Side-chain replacements in a minibinder for a Stenotrophomonas DUF2059 protein

The target is a DUF2059 domain-containing protein from Stenotrophomonas.

Target sequence: MSKARWLMLPALLVTSVASAAPVTAQEIRDLLPLTGFERMGNDAATSMLANVTLFQQIPAAQRACLATPIGEVLNEALVDRLVANLGNDGQQHLKRWQAFYSSQGGKRMVATQRQMMYGTALPAEFEGEPSELERKQVGEFMASGSYEALGAVLAELGEMPDGLPLRMSERIQSQCGVTIDPEEFS

Starting binder sequence: MLTEEAQKVLDGLDEELKEEFEEALEEAQEKQGDNLPVIAFYLAAFAIESGVDTDAAIRKNEQ

Predicted starting complex, target first:
Amino acid sequence: MSKARWLMLPALLVTSVASAAPVTAQEIRDLLPLTGFERMGNDAATSMLANVTLFQQIPAAQRACLATPIGEVLNEALVDRLVANLGNDGQQHLKRWQAFYSSQGGKRMVATQRQMMYGTALPAEFEGEPSELERKQVGEFMASGSYEALGAVLAELGEMPDGLPLRMSERIQSQCGVTIDPEEFS
Amino acid sequence: MLTEEAQKVLDGLDEELKEEFEEALEEAQEKQGDNLPVIAFYLAAFAIESGVDTDAAIRKNEQ
């Protein structure tokens, strides 16, 4: 007579039920340093100042002030886009991002992103091939909807949303005393 | 357009892996232009999951 054990695991605890709540802007601002994208606004501002003819025509002393207000506005737009685009799935994605970016695989991914974006050498702890654990952690993240959700928002940042030129113009005037017509950004 | 570092990682992949990544990137970028943060996001994840030593890939392609 075989013993049949009924393991009534609280199977009800395994829930795919998403938290139906959006993220806040503050939660996203706290997340960004973990993702390696905390410098995106500043990087974009620096690129604009170096490469866009409008900004190259501004005298160097005034131009030196512009990176900060432009970078701040662009980072705010990233945060706003994440909040808006995630909708009621936002808390589920946030929890998965926090878990992933705190993991060894997530930290290696960020270091590797910085290597590709900035030429920064990998920290010594990531020397050599990825470990089995790191590969598993990244692979599970890639299979999750949270990887695609973040990638999609990053891809949308190439678009200039309505109102962003006005925000940049106002911030530049406020911080630098430089007047730029918002239509010059279009 | 890729940075030199991102391009060196891509060029240091085995040919089969490079083809896989290029197909995935082409699908992802079809609706967007080249965007360094996006490329870095996708390429870093792909390289790690595939077991690639990115320092070695970069060194393989240095002069």

All structures here are predicted, and the verdicts on binding are computed from them rather than measured.

The first variant makes two replacements in the starting binder, A44T and V52E. A44, in helix 3, rests against the target's T112, Q113 and M116, while V52, in a loop, only grazes the target's P130. Predicted affinity is about the same, so the starting sequence remains the working design. The threonine keeps target residues T112 and Q113 and trades M116 for M109. The site seems to have room for a slightly larger side chain, and the glutamate at 52 stays as peripheral as the valine.

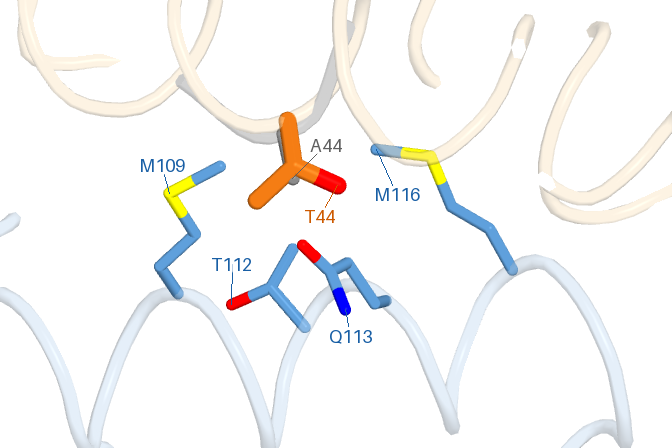
A44T beside target residues M109, T112, Q113 and M116, with the old side chain in gray, the new one in orange and the target's residues in blue. The close-ups each come from a single predicted structure, whose polar contacts are dashed; the text goes by what most predictions agree on, which may be fewer bonds.

One turn along helix 3, I48Q replaces an isoleucine that lies among the target's R108, M109, P130 and V138. The modelled interface holds steady, and I48 stays. Glutamine keeps these neighbors and adds hydrogen bonds to the target backbone at G105, M109 and E134. The new bonds may do no more than repay the cost of taking an amide out of water.

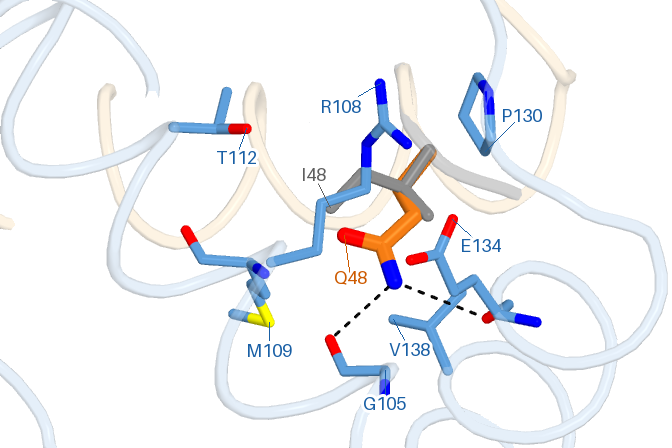
I48Q among target residues G105, R108, M109, P130, E134 and V138.

The next variant combines Q32F with N61A. Q32, in helix 2, touches the target's A155, whereas N61, in helix 4, makes no consistent contact with the target. The pair is expected to enhance affinity, and both replacements enter the working design. F32 lies across the target's A152 and A155, although the binder's A40 loses touch with target residues Q113 and M116. Alanines on a helix offer a low, nonpolar surface that plausibly suits a flat ring, but the gain cannot be assigned to either replacement alone.

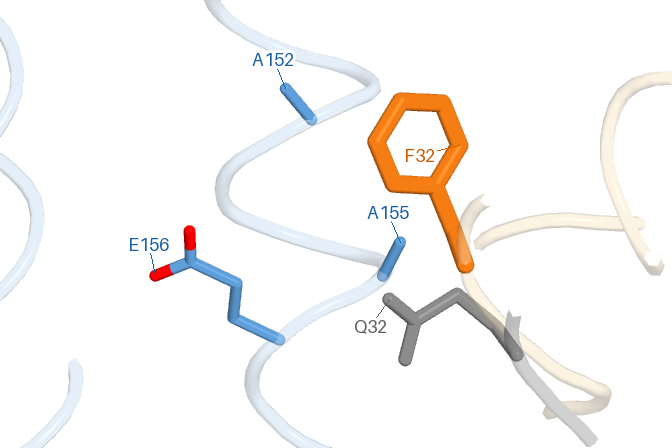
Q32F with target residues A152, A155 and E156.

A40G removes a methyl group in helix 3 that now contacts the target's M117. No appreciable change in affinity is predicted, and the working design keeps its alanine. Glycine only brushes the target's Q113 and M117. Elsewhere, binder T3 gains target M117, while binder P37 and L43 lose target M40 and M116, respectively. The methyl group apparently contributes little.

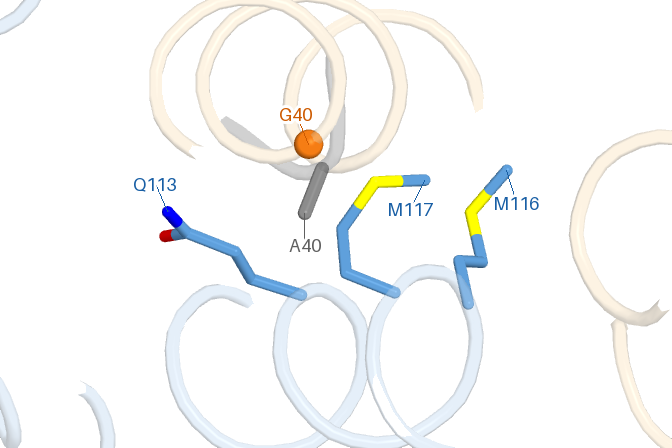
A40G with target residues Q113, M116 and M117.

F32I and V52G are made together, changing the ring that covers the target's A152 and A155 and the loop valine that skims its P130. The modelled interface deteriorates sharply, and neither replacement is kept. I32 holds target A155 but not A152, and G52 remains at the fringe. A branched side chain may fit this surface less well than a ring, or glycine may loosen the loop between helices 3 and 4. This variant cannot separate the two possibilities.

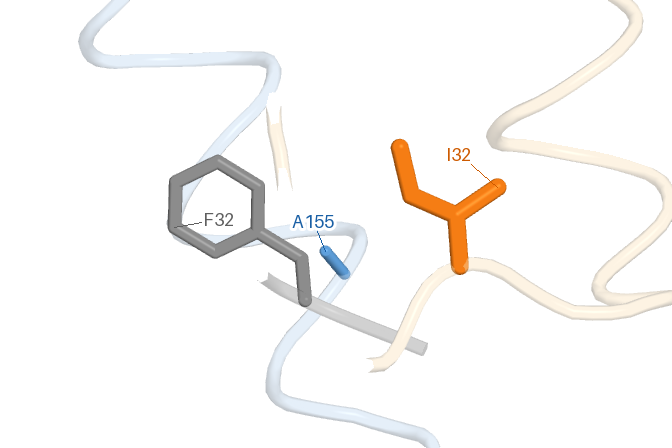
F32I near target residue A155, with the old binder laid onto the new pose.

A44S adds a hydroxyl to the helix 3 alanine, which in the working design sits against the target's T112 and Q113. Expected affinity stays level, so A44 is retained. Serine meets the same threonine and glutamine, probably because it is small enough to fit and compatible with their polar groups.

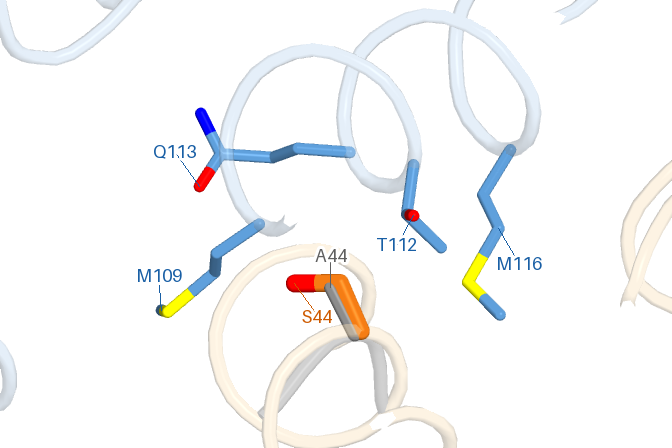
A44S with target residues M109, T112, Q113 and M116.

Next door, L43W replaces a leucine that leans on the target's M116. The modelled interface is neither better nor worse, and the leucine stays. Tryptophan contacts the same methionine and finds no other partner, which suggests that its extra bulk adds little useful surface.

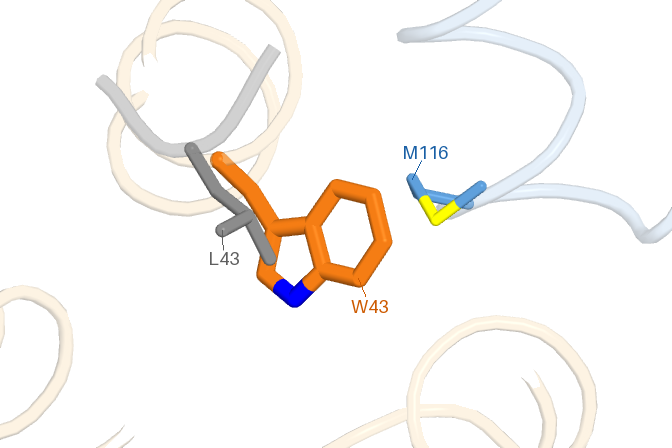
L43W beside target residue M116.

A40I places a larger, branched side chain where the helix 3 alanine touches only the target's M117. The modelled interface improves, and I40 joins the working design. Isoleucine spans the target's Q113, M116 and M117. Binder T3 also picks up target M117, and binder F32 shifts away from target A155 toward E148. The likely reason for the gain is reach: a side chain longer than alanine or glycine can meet the flexible methionines of this target helix more fully.

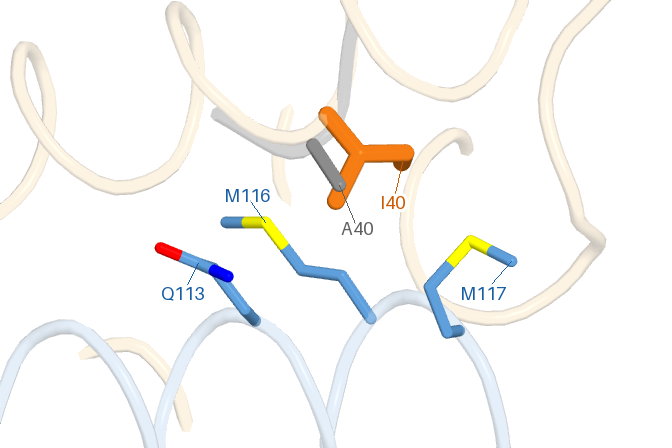
A40I with target residues Q113, M116 and M117.

Another variant adds two hydroxyls through F32Y and A44S. F32 now lies on the target's E148, G151 and A152, and A44 on its T112 and Q113. Together the replacements leave predicted affinity much as it was, and neither is carried forward. S44 keeps the contacts of the alanine, while Y32 moves over to target A155. A ring thus seems able to settle in more than one place along this target helix. Because I32 also touched only that alanine, contacts alone do not explain the sharp decline predicted for F32I with V52G.

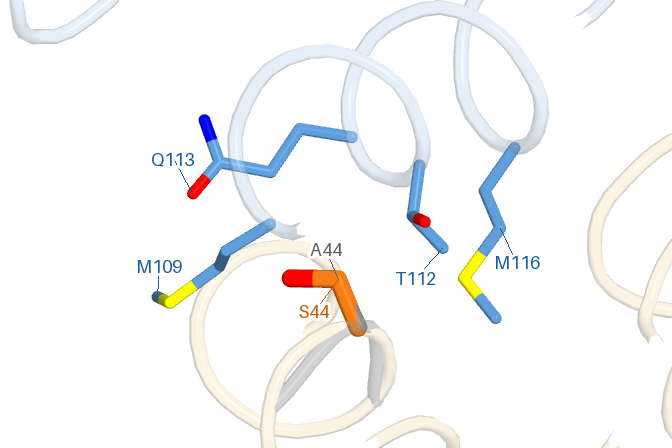
A44S, made here alongside F32Y, with target residues M109, T112, Q113 and M116.

E49L removes a charge near the end of helix 3, where the glutamate contacts the target's G139 and M142 and its backbone forms a hydrogen bond with the target's R135. The computed outcome is essentially unchanged, and E49 remains. Leucine rests on target V138 instead, and the hydrogen bond survives, as it can when the main chain supplies it. Several contacts shift elsewhere, but the exchange appears to be an even one.

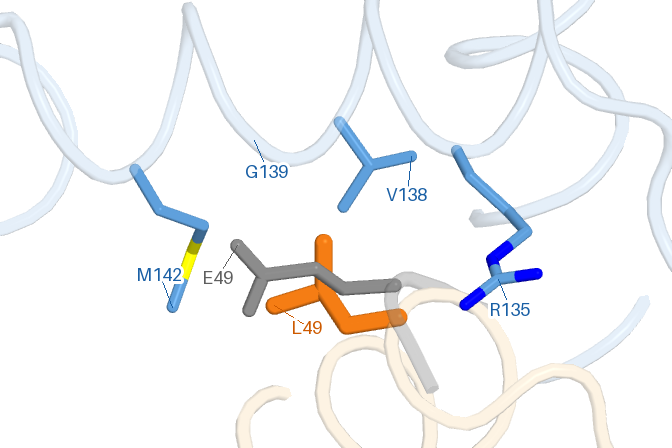
E49L with target residues R135, V138, G139 and M142.

L43V shortens the helix 3 leucine beside the target's M116. This replacement is expected neither to enhance nor to reduce affinity, and it is set aside. Valine still reaches the methionine. With valine, leucine and tryptophan faring alike, the size of the nonpolar side chain at binder position 43 seems to matter little.

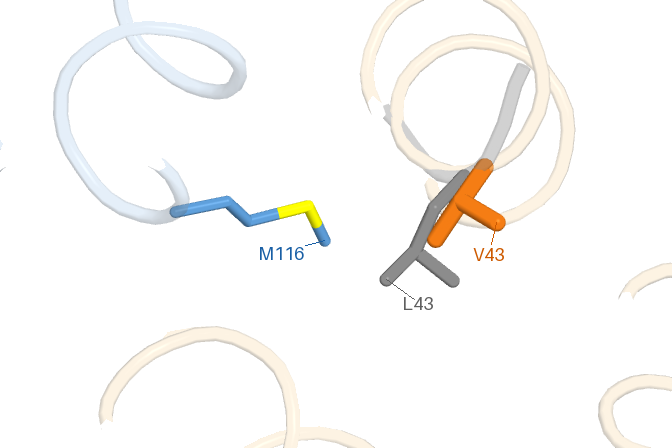
L43V beside target residue M116.

I40N puts a polar amide in place of the isoleucine that spans the target's Q113, M116 and M117. The modelled interface fares about as well as before, and the working design keeps I40. Asparagine retains only target M116, but binder N35 gains a hydrogen bond to the backbone of target L154 and a contact with A155, and binder P37 meets target F37. These additions may offset the lost packing. The result also cautions against attributing the benefit of A40I to hydrophobicity alone.

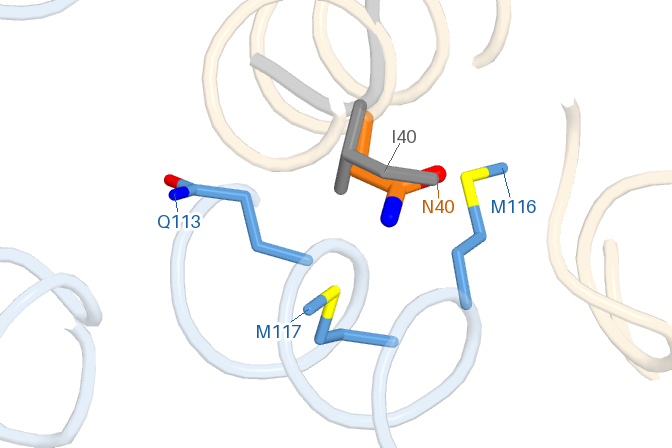
I40N with target residues Q113, M116 and M117.

F41G removes a ring from the middle of helix 3, where it is surrounded by the target's F37, M109, Y147, L150, G151 and L154. The replacement is expected to enhance affinity, and G41 becomes part of the working design. Glycine makes only glancing contact with target M109, Q113 and Y147, and the interface rearranges elsewhere. Target M116 gains a backbone-to-backbone hydrogen bond with binder A6 and a contact with binder F21, while parting from binder V9 and L43. Binder N35 forms a hydrogen bond to the backbone of target L154. One reading is that the ring, despite its many neighbors, props the proteins apart, and that removing it lets the rest of the binder settle more favorably.

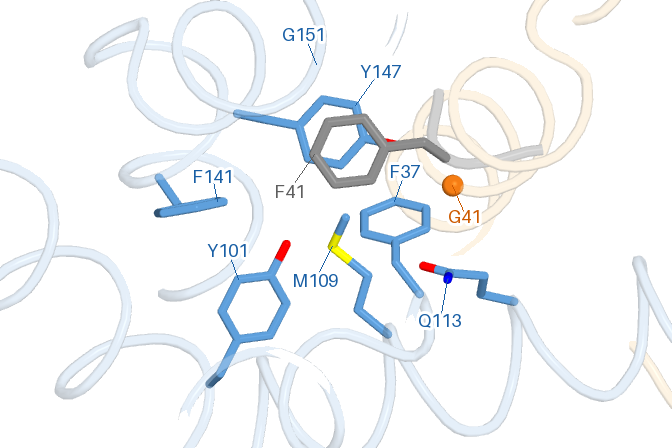
F41G among target residues F37, Y101, M109, Q113, F141, Y147 and G151.

F32W is paired with S50E. At this stage F32 lies against the target's Y147, E148 and G151, and S50, in helix 3, hardly reaches the target's R135. Predicted affinity shows no real change, so the working design stands. Tryptophan keeps the partners of the phenylalanine and extends to target A155, while E50 stays marginal despite the opposite charge nearby. Binder K31 and E49 lose their packing against target E148 and V138, respectively, which may cancel any benefit from the larger ring.

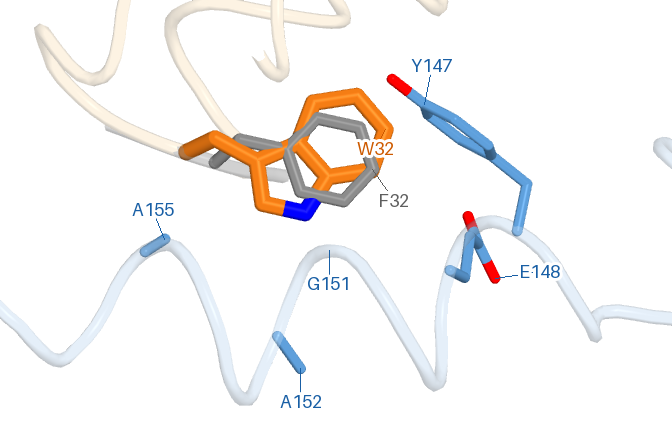
F32W with target residues Y147, E148, G151, A152 and A155.

I48L moves the branch point of the helix 3 side chain that sits among the target's R108, M109, P130 and V138. The modelled interface is about equally good, and I48 is kept. Leucine loses target V138 but holds the others, suggesting that this site does not demand an exact shape.

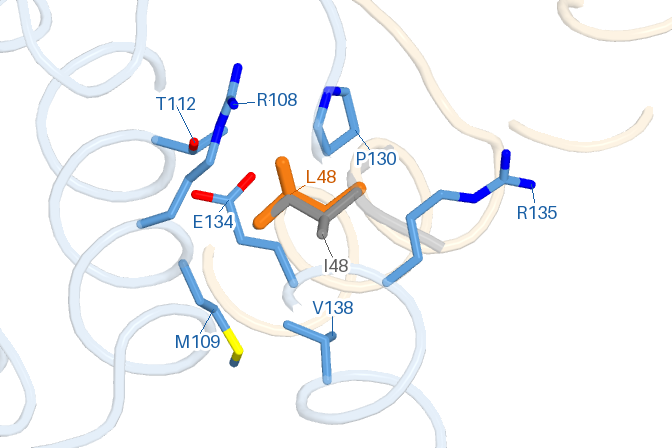
I48L with target residues R108, M109, P130 and V138.

The best design overall carries Q32F, A40I, F41G and N61A. Its interface is predicted with confidence, and its expected affinity is far better than that of the starting binder.

Final binder sequence: MLTEEAQKVLDGLDEELKEEFEEALEEAQEKFGDNLPVIIGYLAAFAIESGVDTDAAIRKAEQ

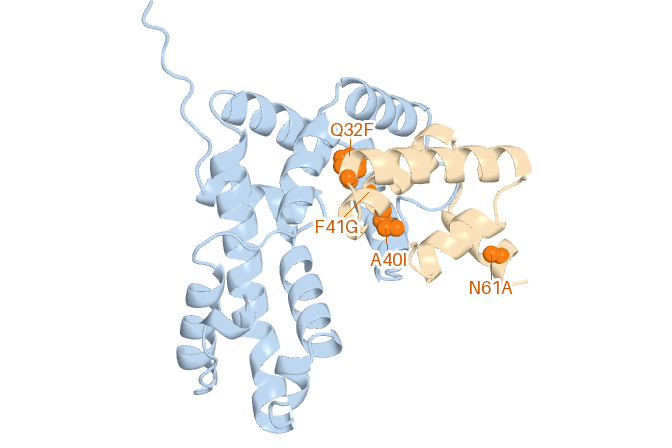
The final complex, with the target in pale blue, the binder in pale orange and the side chains that differ from the start as orange spheres.

The predictions favor a binder whose helix 3 lies between two largely nonpolar stretches of the target, R108 to M117 and V138 to A155. Binder P37, V38, I40, Y42, A44, A45, I48 and E49 carry this central interface. On one flank, binder T3, E5, A6 and F21 gather around target M116, and binder T54 and D55 form hydrogen bonds with target Q115. On the other, binder F32 covers target Y147, E148 and G151, supported by a salt bridge from binder K31 to target E148 and a hydrogen bond from binder N35 to the backbone of target L154.

Within the binder, the clearest predicted preferences are for glycine over phenylalanine at 41 and for a side chain longer than alanine at 40, where isoleucine and asparagine perform similarly. The favored designs have an aromatic ring at 32, although that position is only ever changed together with another. Small residues suffice at 44, isoleucine, leucine or glutamine serves at 48, and 43 accepts nonpolar side chains of varied size. Added hydrogen bonds at 48 bring no predicted gain, nor do the variants with a new charge at the fringe. What the predictions advise against is the bulky ring at 41, too short a side chain at 40, and the combination of isoleucine at 32 with glycine at 52.